Designing a nanobody against a helical repeat protein

How does a binder settle onto a row of helices where acidic, basic and oily side chains lie close together? It has to cover nonpolar surface while finding partners for the polar groups it takes out of water. That is the problem posed by our target, a tetratrico peptide repeat group 5 domain-containing protein from Micrococcales.

The target sequence is: MSEHDEWQAKIDAFWAEFDDSDADGCLRRMRALVAKRPAGDPEALAEWGGVHDSLGLEAEAVGPYRAALAAGLAPERAHQVTIQLASTLRNLGRTDEALELLDALDAPELA

The starting binder, a nanobody of 124 residues, is: QVQLQESGGGLVQAGGSLRLSCAASGRTSRILTMGWFRQAPGKEREFVAAINVRKGTTYDADSVKGRFAISRDNAKNTVYLQMNSLKPEDTAVYYCAAGGPYHGVDDAFDYYYWGQGTQVTVSS

Modelled complex:
């Protein structure tokens, strides 16, 4: 099992145990996992955005999500992160930005 | 990476009951929410029910509150929709959906895995 596969297994365990009642604990555990990856790693950036988003910290999720997409995610993951980012932007009232992301992606019909 | 397979649809008389199942397979670790949506001919897809698969919290659309109940079997990665007191207006294709991380549960936009759908037809 590669170092990437071992890291991914720990990410899977994090989400299997996810409990939003302890936001500081969730952030601390995810920060430790992200720190094991090289700076700018797109998968780590996506997870950092995702944990903020899942804790209701939507404004804080936008930057990491955008950075993950800019750094280059695998196609299926990029699709998922684009949908998550668009949803987050829509919740923040940034609907035009959300629509632009979805127009650039071959995403499921939303209208 | 994730496939969702619905089952349990069919034809039932008004006042009757059906139980839908949705089995998730593949890499399911990131799935924090599973839900049901429905679409009748000529209508937009509509939220029915959802469940937080970690906490067990359930959410129901007002149109089905008190008649439908969503539940999950943790060991099987399966969610169920128990549909009681069925009405002709419940006729639709029912879709299982899964999303994560957590977002708003009642917006189809927030789900990125979808089943193929199962037909429910309620006759008068």

All structures here are modeled, and all effects on binding are computed estimates that no experiment has tested. Numbering runs sequentially along each chain, without an antibody scheme. The nanobody's binding loops are CDR1, CDR2 and CDR3, and each candidate is made from and compared with the working design, the best so far.

1. Where does a candidate with A108S and D110Q rank against the starting binder? Above it, by prediction. In CDR3, Gln110 keeps the hydrogen bond that Asp110 makes to the target's Ser87 and also rests against that residue. Position 108 has no steady contact as alanine or serine. The added packing may help, but we cannot divide the credit. Both substitutions enter the working design.

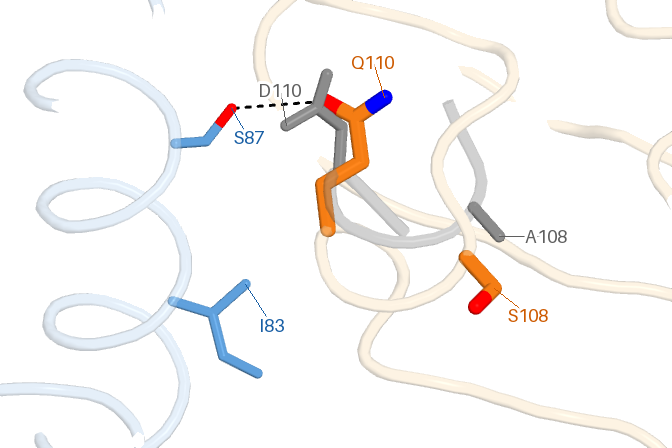
D110Q and A108S near target Ile83 and Ser87, with old side chains gray, new ones orange and target residues blue. Throughout, dashed lines are the polar contacts of just the one model drawn; the description keeps to bonds found in a majority of the models.

2. Does the candidate with R27K and F109Y bind more tightly? No, predicted binding is weaker. In CDR1, Lys27 preserves the salt bridge to target Asp12 but gives up arginine's contact with Gln8. In CDR3, Phe109 lies against the target's Ser87, Arg90 and Leu102, whereas tyrosine retains only Leu102. Even conservative substitutions can shed packing, which plausibly explains the loss.

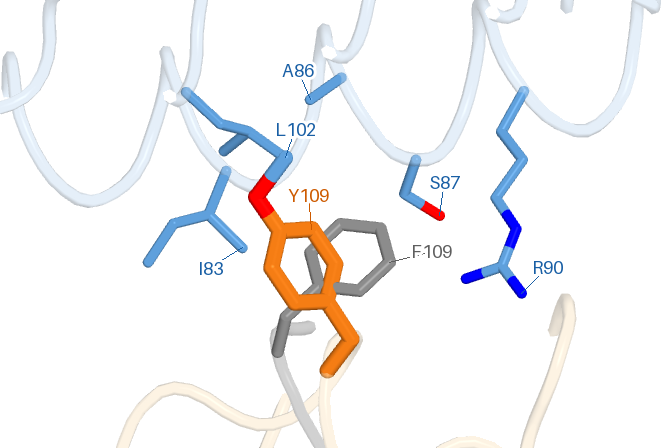
F109Y beside target Ser87, Arg90 and Leu102.

3. After P101G and F109L, does the nanobody bind more or less avidly? Far less avidly, the model suggests. Leu109 keeps phenylalanine's partners and adds target Ile83, so suspicion falls on the other CDR3 substitution. Pro101 fits against the target's Asp53, Ser54 and Gln84, while glycine merely grazes Ser54. Removing the proline ring probably costs both contact surface and loop stiffness.

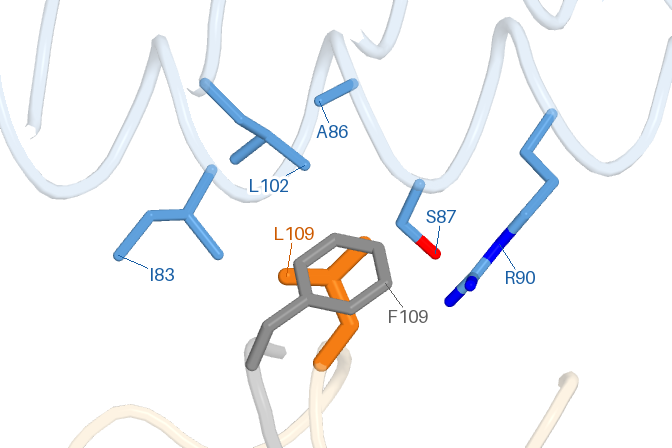
F109L among target Ile83, Ser87, Arg90 and Leu102.

4. Would R30G with F109R bind better or worse than the working design? Much worse, in the prediction. Arg30 of CDR1 normally leans on the target's Trp15 and Arg77 and forms a salt bridge with Glu47. This candidate cannot be placed reliably, so its new contacts are unknown. We can only reason that glycine cannot supply that bridge, and that Arg109 might be repelled by target Arg90, against which phenylalanine lies.

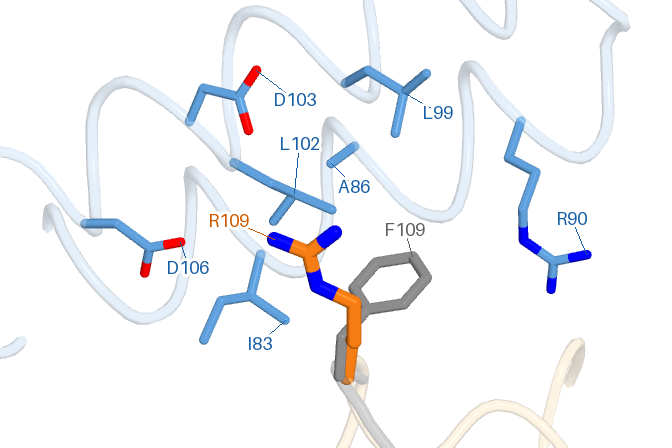
F109R in an uncertain placement near target Ile83, Arg90 and Leu102.

5. Would L32T and D107F tighten or loosen the grip? Loosen it, as modeled. Leu32 of CDR1 touches target Trp15, but the smaller, more polar threonine finds no lasting partner. In CDR3, Phe107 still meets target Arg90, though without aspartate's salt bridge. Either loss could matter, and gains elsewhere, including a hydrogen bond from the binder's Gln110 to that arginine, apparently fall short.

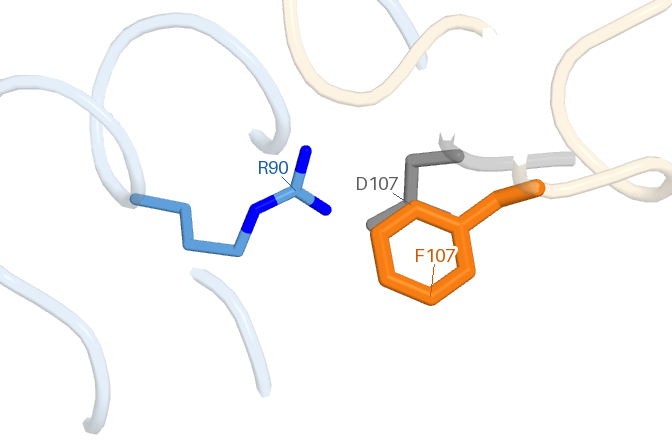
D107F next to target Arg90.

6. Which way does binding move with L32M and F109L? Downward: predicted binding deteriorates. Met32 keeps target Trp15 and reaches Phe18 as well, but Leu109 here holds only target Leu102, letting go of Ser87 and Arg90. The binder's Arg30 and His103 also lose packing against the target's Arg77 and Thr88, respectively. Notice that the same leucine makes different contacts in different company.

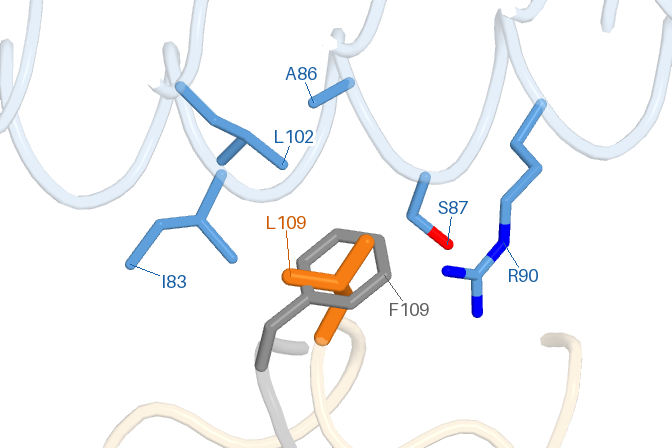
F109L with target Ile83, Ser87, Arg90 and Leu102.

7. How should we rank S29A with R54K against the working design? Above it, in computed binding. In CDR1, Ala29 gives up serine's hydrogen bond to target Asp12 but nestles against Asp12, Trp15 and Ala16. In CDR2, Lys54 keeps the hydrogen bond to the backbone of target Trp15 and shifts its packing from Ala16 to Phe18. Better coverage of this nonpolar patch may contribute, as may a new backbone hydrogen bond between binder His103 and target Asn91. Both substitutions are carried forward.

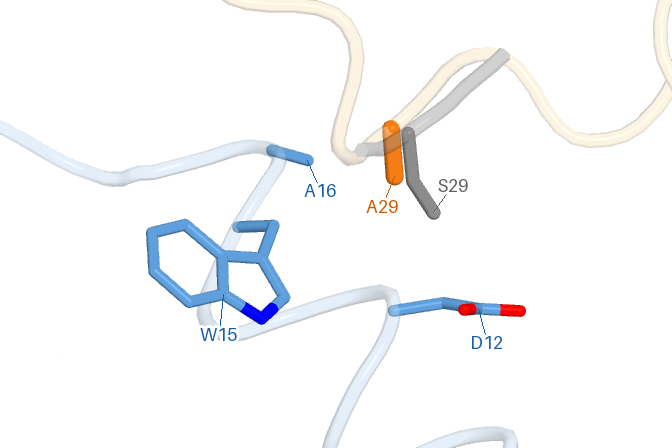
S29A beside target Asp12, Trp15 and Ala16.

8. Do P101A and Q110D make a tighter binder? No, binding is expected to be far weaker. Ala101 holds none of proline's contacts with target Asp53, Ser54 and Gln84, and nearby binder His103 loses its contacts with Thr88 and Asn91. Asp110 keeps the hydrogen bond to target Ser87 and gains a salt bridge with Arg90, but that seems poor compensation for the proline.

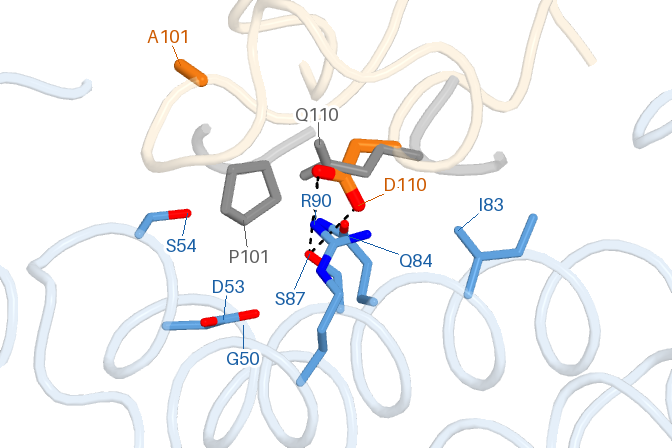
Q110D and P101A with target Asp53, Ser54, Gln84, Ser87 and Arg90.

9. With R30N and L32I, is the target held more or less avidly? Much less avidly, by prediction. Asn30 is short and neutral, and loses both the bridge to target Glu47 and the contact with Trp15. Ile32 also leaves that tryptophan and only brushes target Gln84. The binder shifts, bringing its Tyr102 onto the target's Asp53 and Ser54, which suggests that the original CDR1 pair helps set its position.

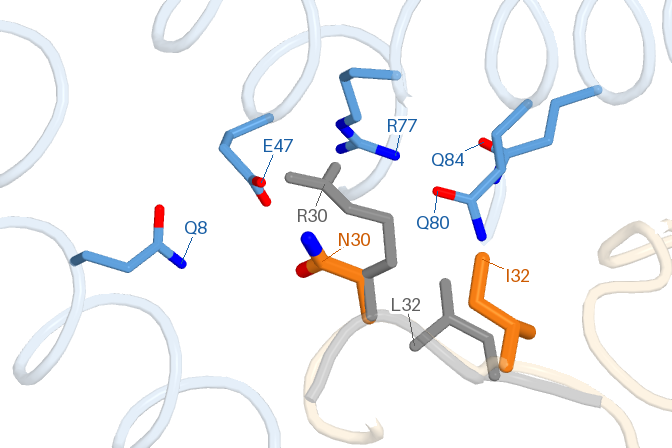
R30N and L32I near target Glu47, Arg77, Gln80 and Gln84, with the old binder laid onto the new pose.

10. Would the candidate with R30Y and Y113I bind better or worse? Far worse, as computed. Tyr30 looks well connected, hydrogen bonding to target Gln8 and Glu47 and lying against Ile11, Trp15 and Arg77. Yet it lacks the charge for a salt bridge, and in CDR3, Ile113 loses tyrosine's hydrogen bond to target Gln80. These particular polar interactions may be worth more than the added surface.

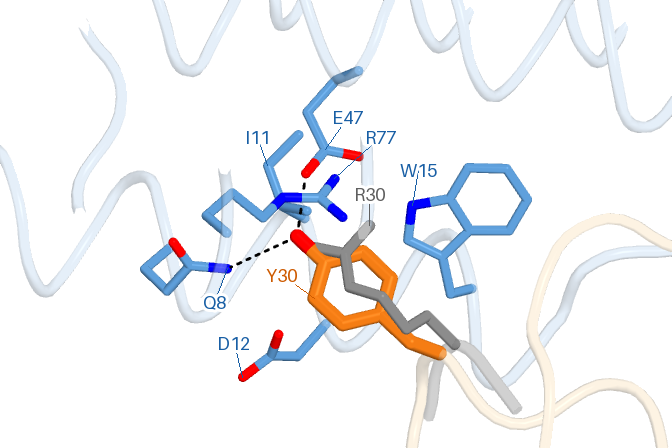
R30Y among target Gln8, Ile11, Trp15, Glu47 and Arg77.

11. Do A29V and G100N tighten the hold or loosen it? They loosen it greatly in the model. Val29 retains target Asp12 but loses alanine's contacts with Trp15 and Ala16. In CDR3, Asn100 scarcely reaches target Gln84, where glycine has no steady contact. The binder's Arg30 and Lys54 also lose interactions with target Trp15, so extra bulk at either position may push the loops out of place.

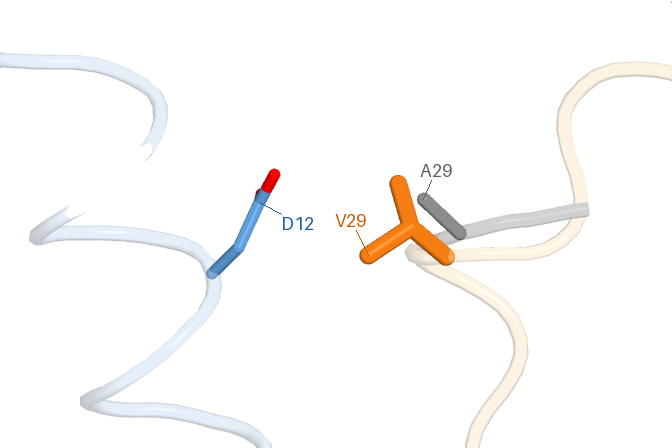
A29V beside target Asp12, with the old binder superposed on the new pose.

12. In which direction do P101F and D107T take binding? Downward, the prediction says. Despite its size, Phe101 makes no steady contact where proline meets target Asp53, Ser54 and Gln84. Thr107 loses both the packing and the salt bridge with target Arg90. Shape, more than oiliness, seems to count at position 101, though the lost charge may share the blame.

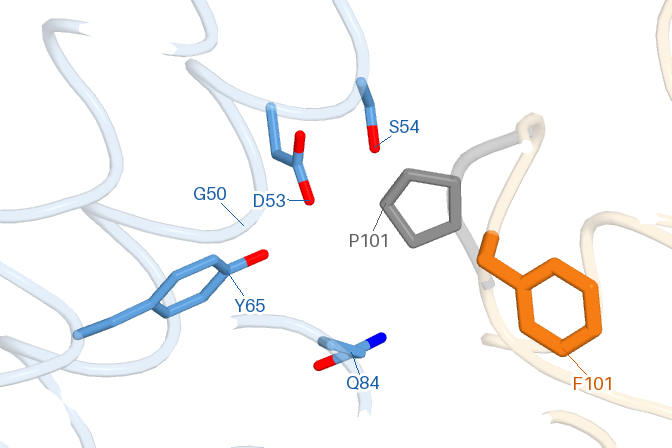
P101F near target Asp53, Ser54, Tyr65 and Gln84.

13. Where does L32F with Q110D stand against the working design? Below it, in modeled binding. Locally, Phe32 adds target Phe18 and Ser54 to Trp15, and Asp110 trades packing on target Ser87 for a salt bridge with Arg90. Elsewhere, binder Pro101 loses target Gln84, and binder His103 its backbone hydrogen bond with Asn91. Perhaps the larger ring disturbs CDR3, but the contacts give no clear explanation.

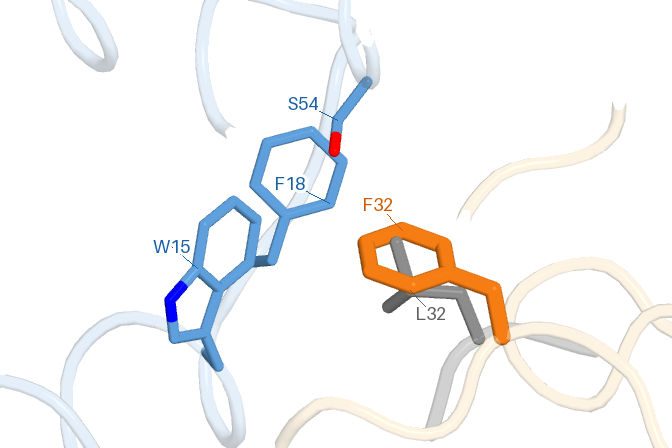
L32F against target Trp15, Phe18 and Ser54.

14. Does the candidate with T33I and Q110D bind more tightly? Yes, it is predicted to. Position 33 of CDR1 has no steady target contact before or after, and Asp110 keeps only the hydrogen bond to target Ser87, so the direct contacts do not explain the gain. The effect may be indirect, since the binder's Leu32, His103 and Phe109 pick up the target's Phe18, Glu58 and Ala86, respectively. Both substitutions join the working design.

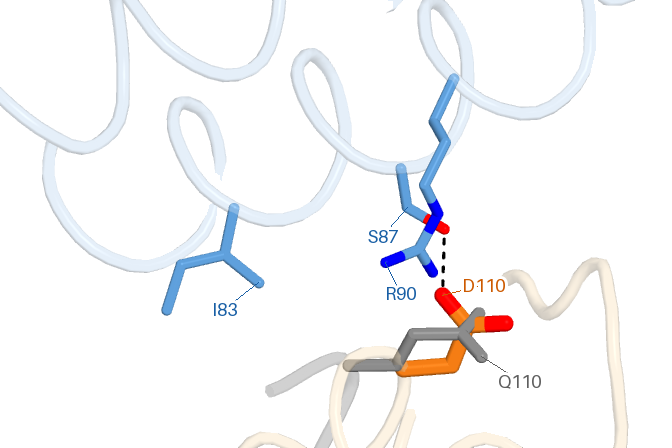
Q110D near target Ile83, Ser87 and Arg90.

15. After A29S and F109L, is binding more or less avid? More avid, the calculation suggests. Ala29 by now touches only target Asp12, while serine restores the hydrogen bond there and reaches Ala16. Leu109 gives up target Ala86 but keeps Ile83, Ser87, Arg90 and Leu102. Binder His103 exchanges its hydrogen bond to target Ser87 for bonds to Glu58 and Thr88. The richer polar network may account for the gain, and both substitutions stay.

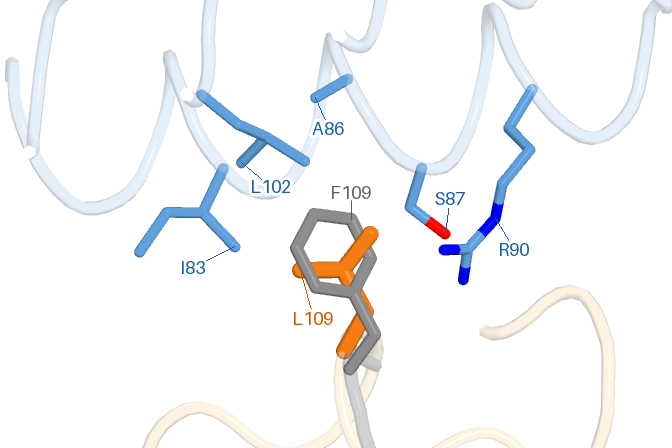
F109L amid target Ile83, Ala86, Ser87, Arg90 and Leu102.

16. Would P101G with D107N bind better or worse? Far worse, by prediction. Gly101 only skims target Ser54, giving up proline's packing and a backbone hydrogen bond with Gln84. Asn107 resembles aspartate in shape but, being neutral, forms no salt bridge with target Arg90 and hardly touches it. CDR3 probably loses support in both places, and the working design stands.

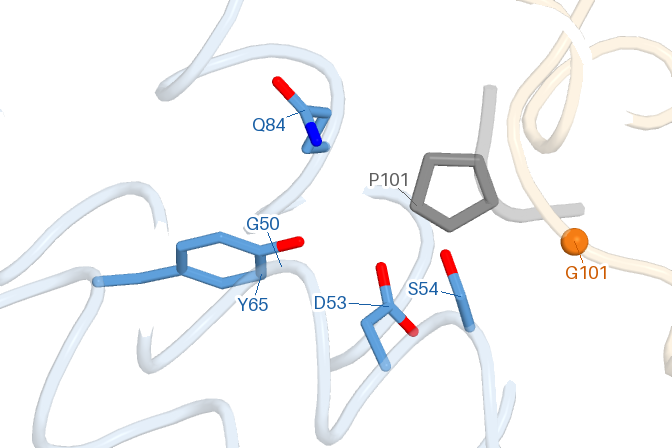
P101G near target Asp53, Ser54 and Gln84.

The best design overall is candidate 15: QVQLQESGGGLVQAGGSLRLSCAASGRTSRILIMGWFRQAPGKEREFVAAINVKKGTTYDADSVKGRFAISRDNAKNTVYLQMNSLKPEDTAVYYCAAGGPYHGVDDSLDYYYWGQGTQVTVSS

It differs from the start by T33I, R54K, A108S and F109L, since positions 29 and 110 have returned to serine and aspartate. Its predicted binding is far better than the starting binder's, and its interface is modeled with confidence.

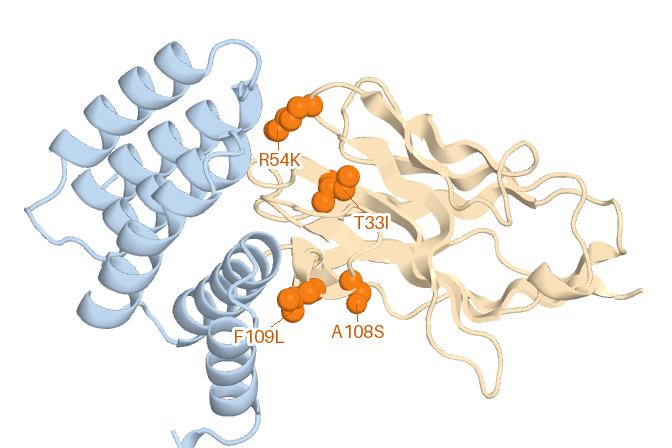
The final complex, with the target pale blue, the binder pale orange and the side chains of T33I, R54K, A108S and F109L as orange spheres.

So what does this target want? Because substitutions come in pairs, our answers for single positions are inferences. The predictions favor matched charges, with the binder's Arg27, Arg30, Lys55 and Asp107 facing the target's Asp12, Glu47, Asp20 and Arg90, respectively. Around the target's Trp15, Ala16 and Phe18, they favor a binder with Leu32, Lys54 and a small residue at 29.

In CDR3, they favor rigid Pro101 against target Asp53, Ser54 and Gln84, and a nonpolar leucine or phenylalanine at 109 beside target Ile83 and Leu102. Hydrogen bonds complete the interface, from binder His103 to target Asp53, Glu58 and Thr88, and from binder Asp110, Tyr112 and Tyr113 to target Ser87, His79 and Gln80, respectively.

They disfavor every candidate that replaces the binder's Arg30, Leu32, Pro101 or Asp107, even when the new side chain touches more of the target. They also reward some changes with no direct contact to show for them, so judge a substitution by what happens across the whole interface.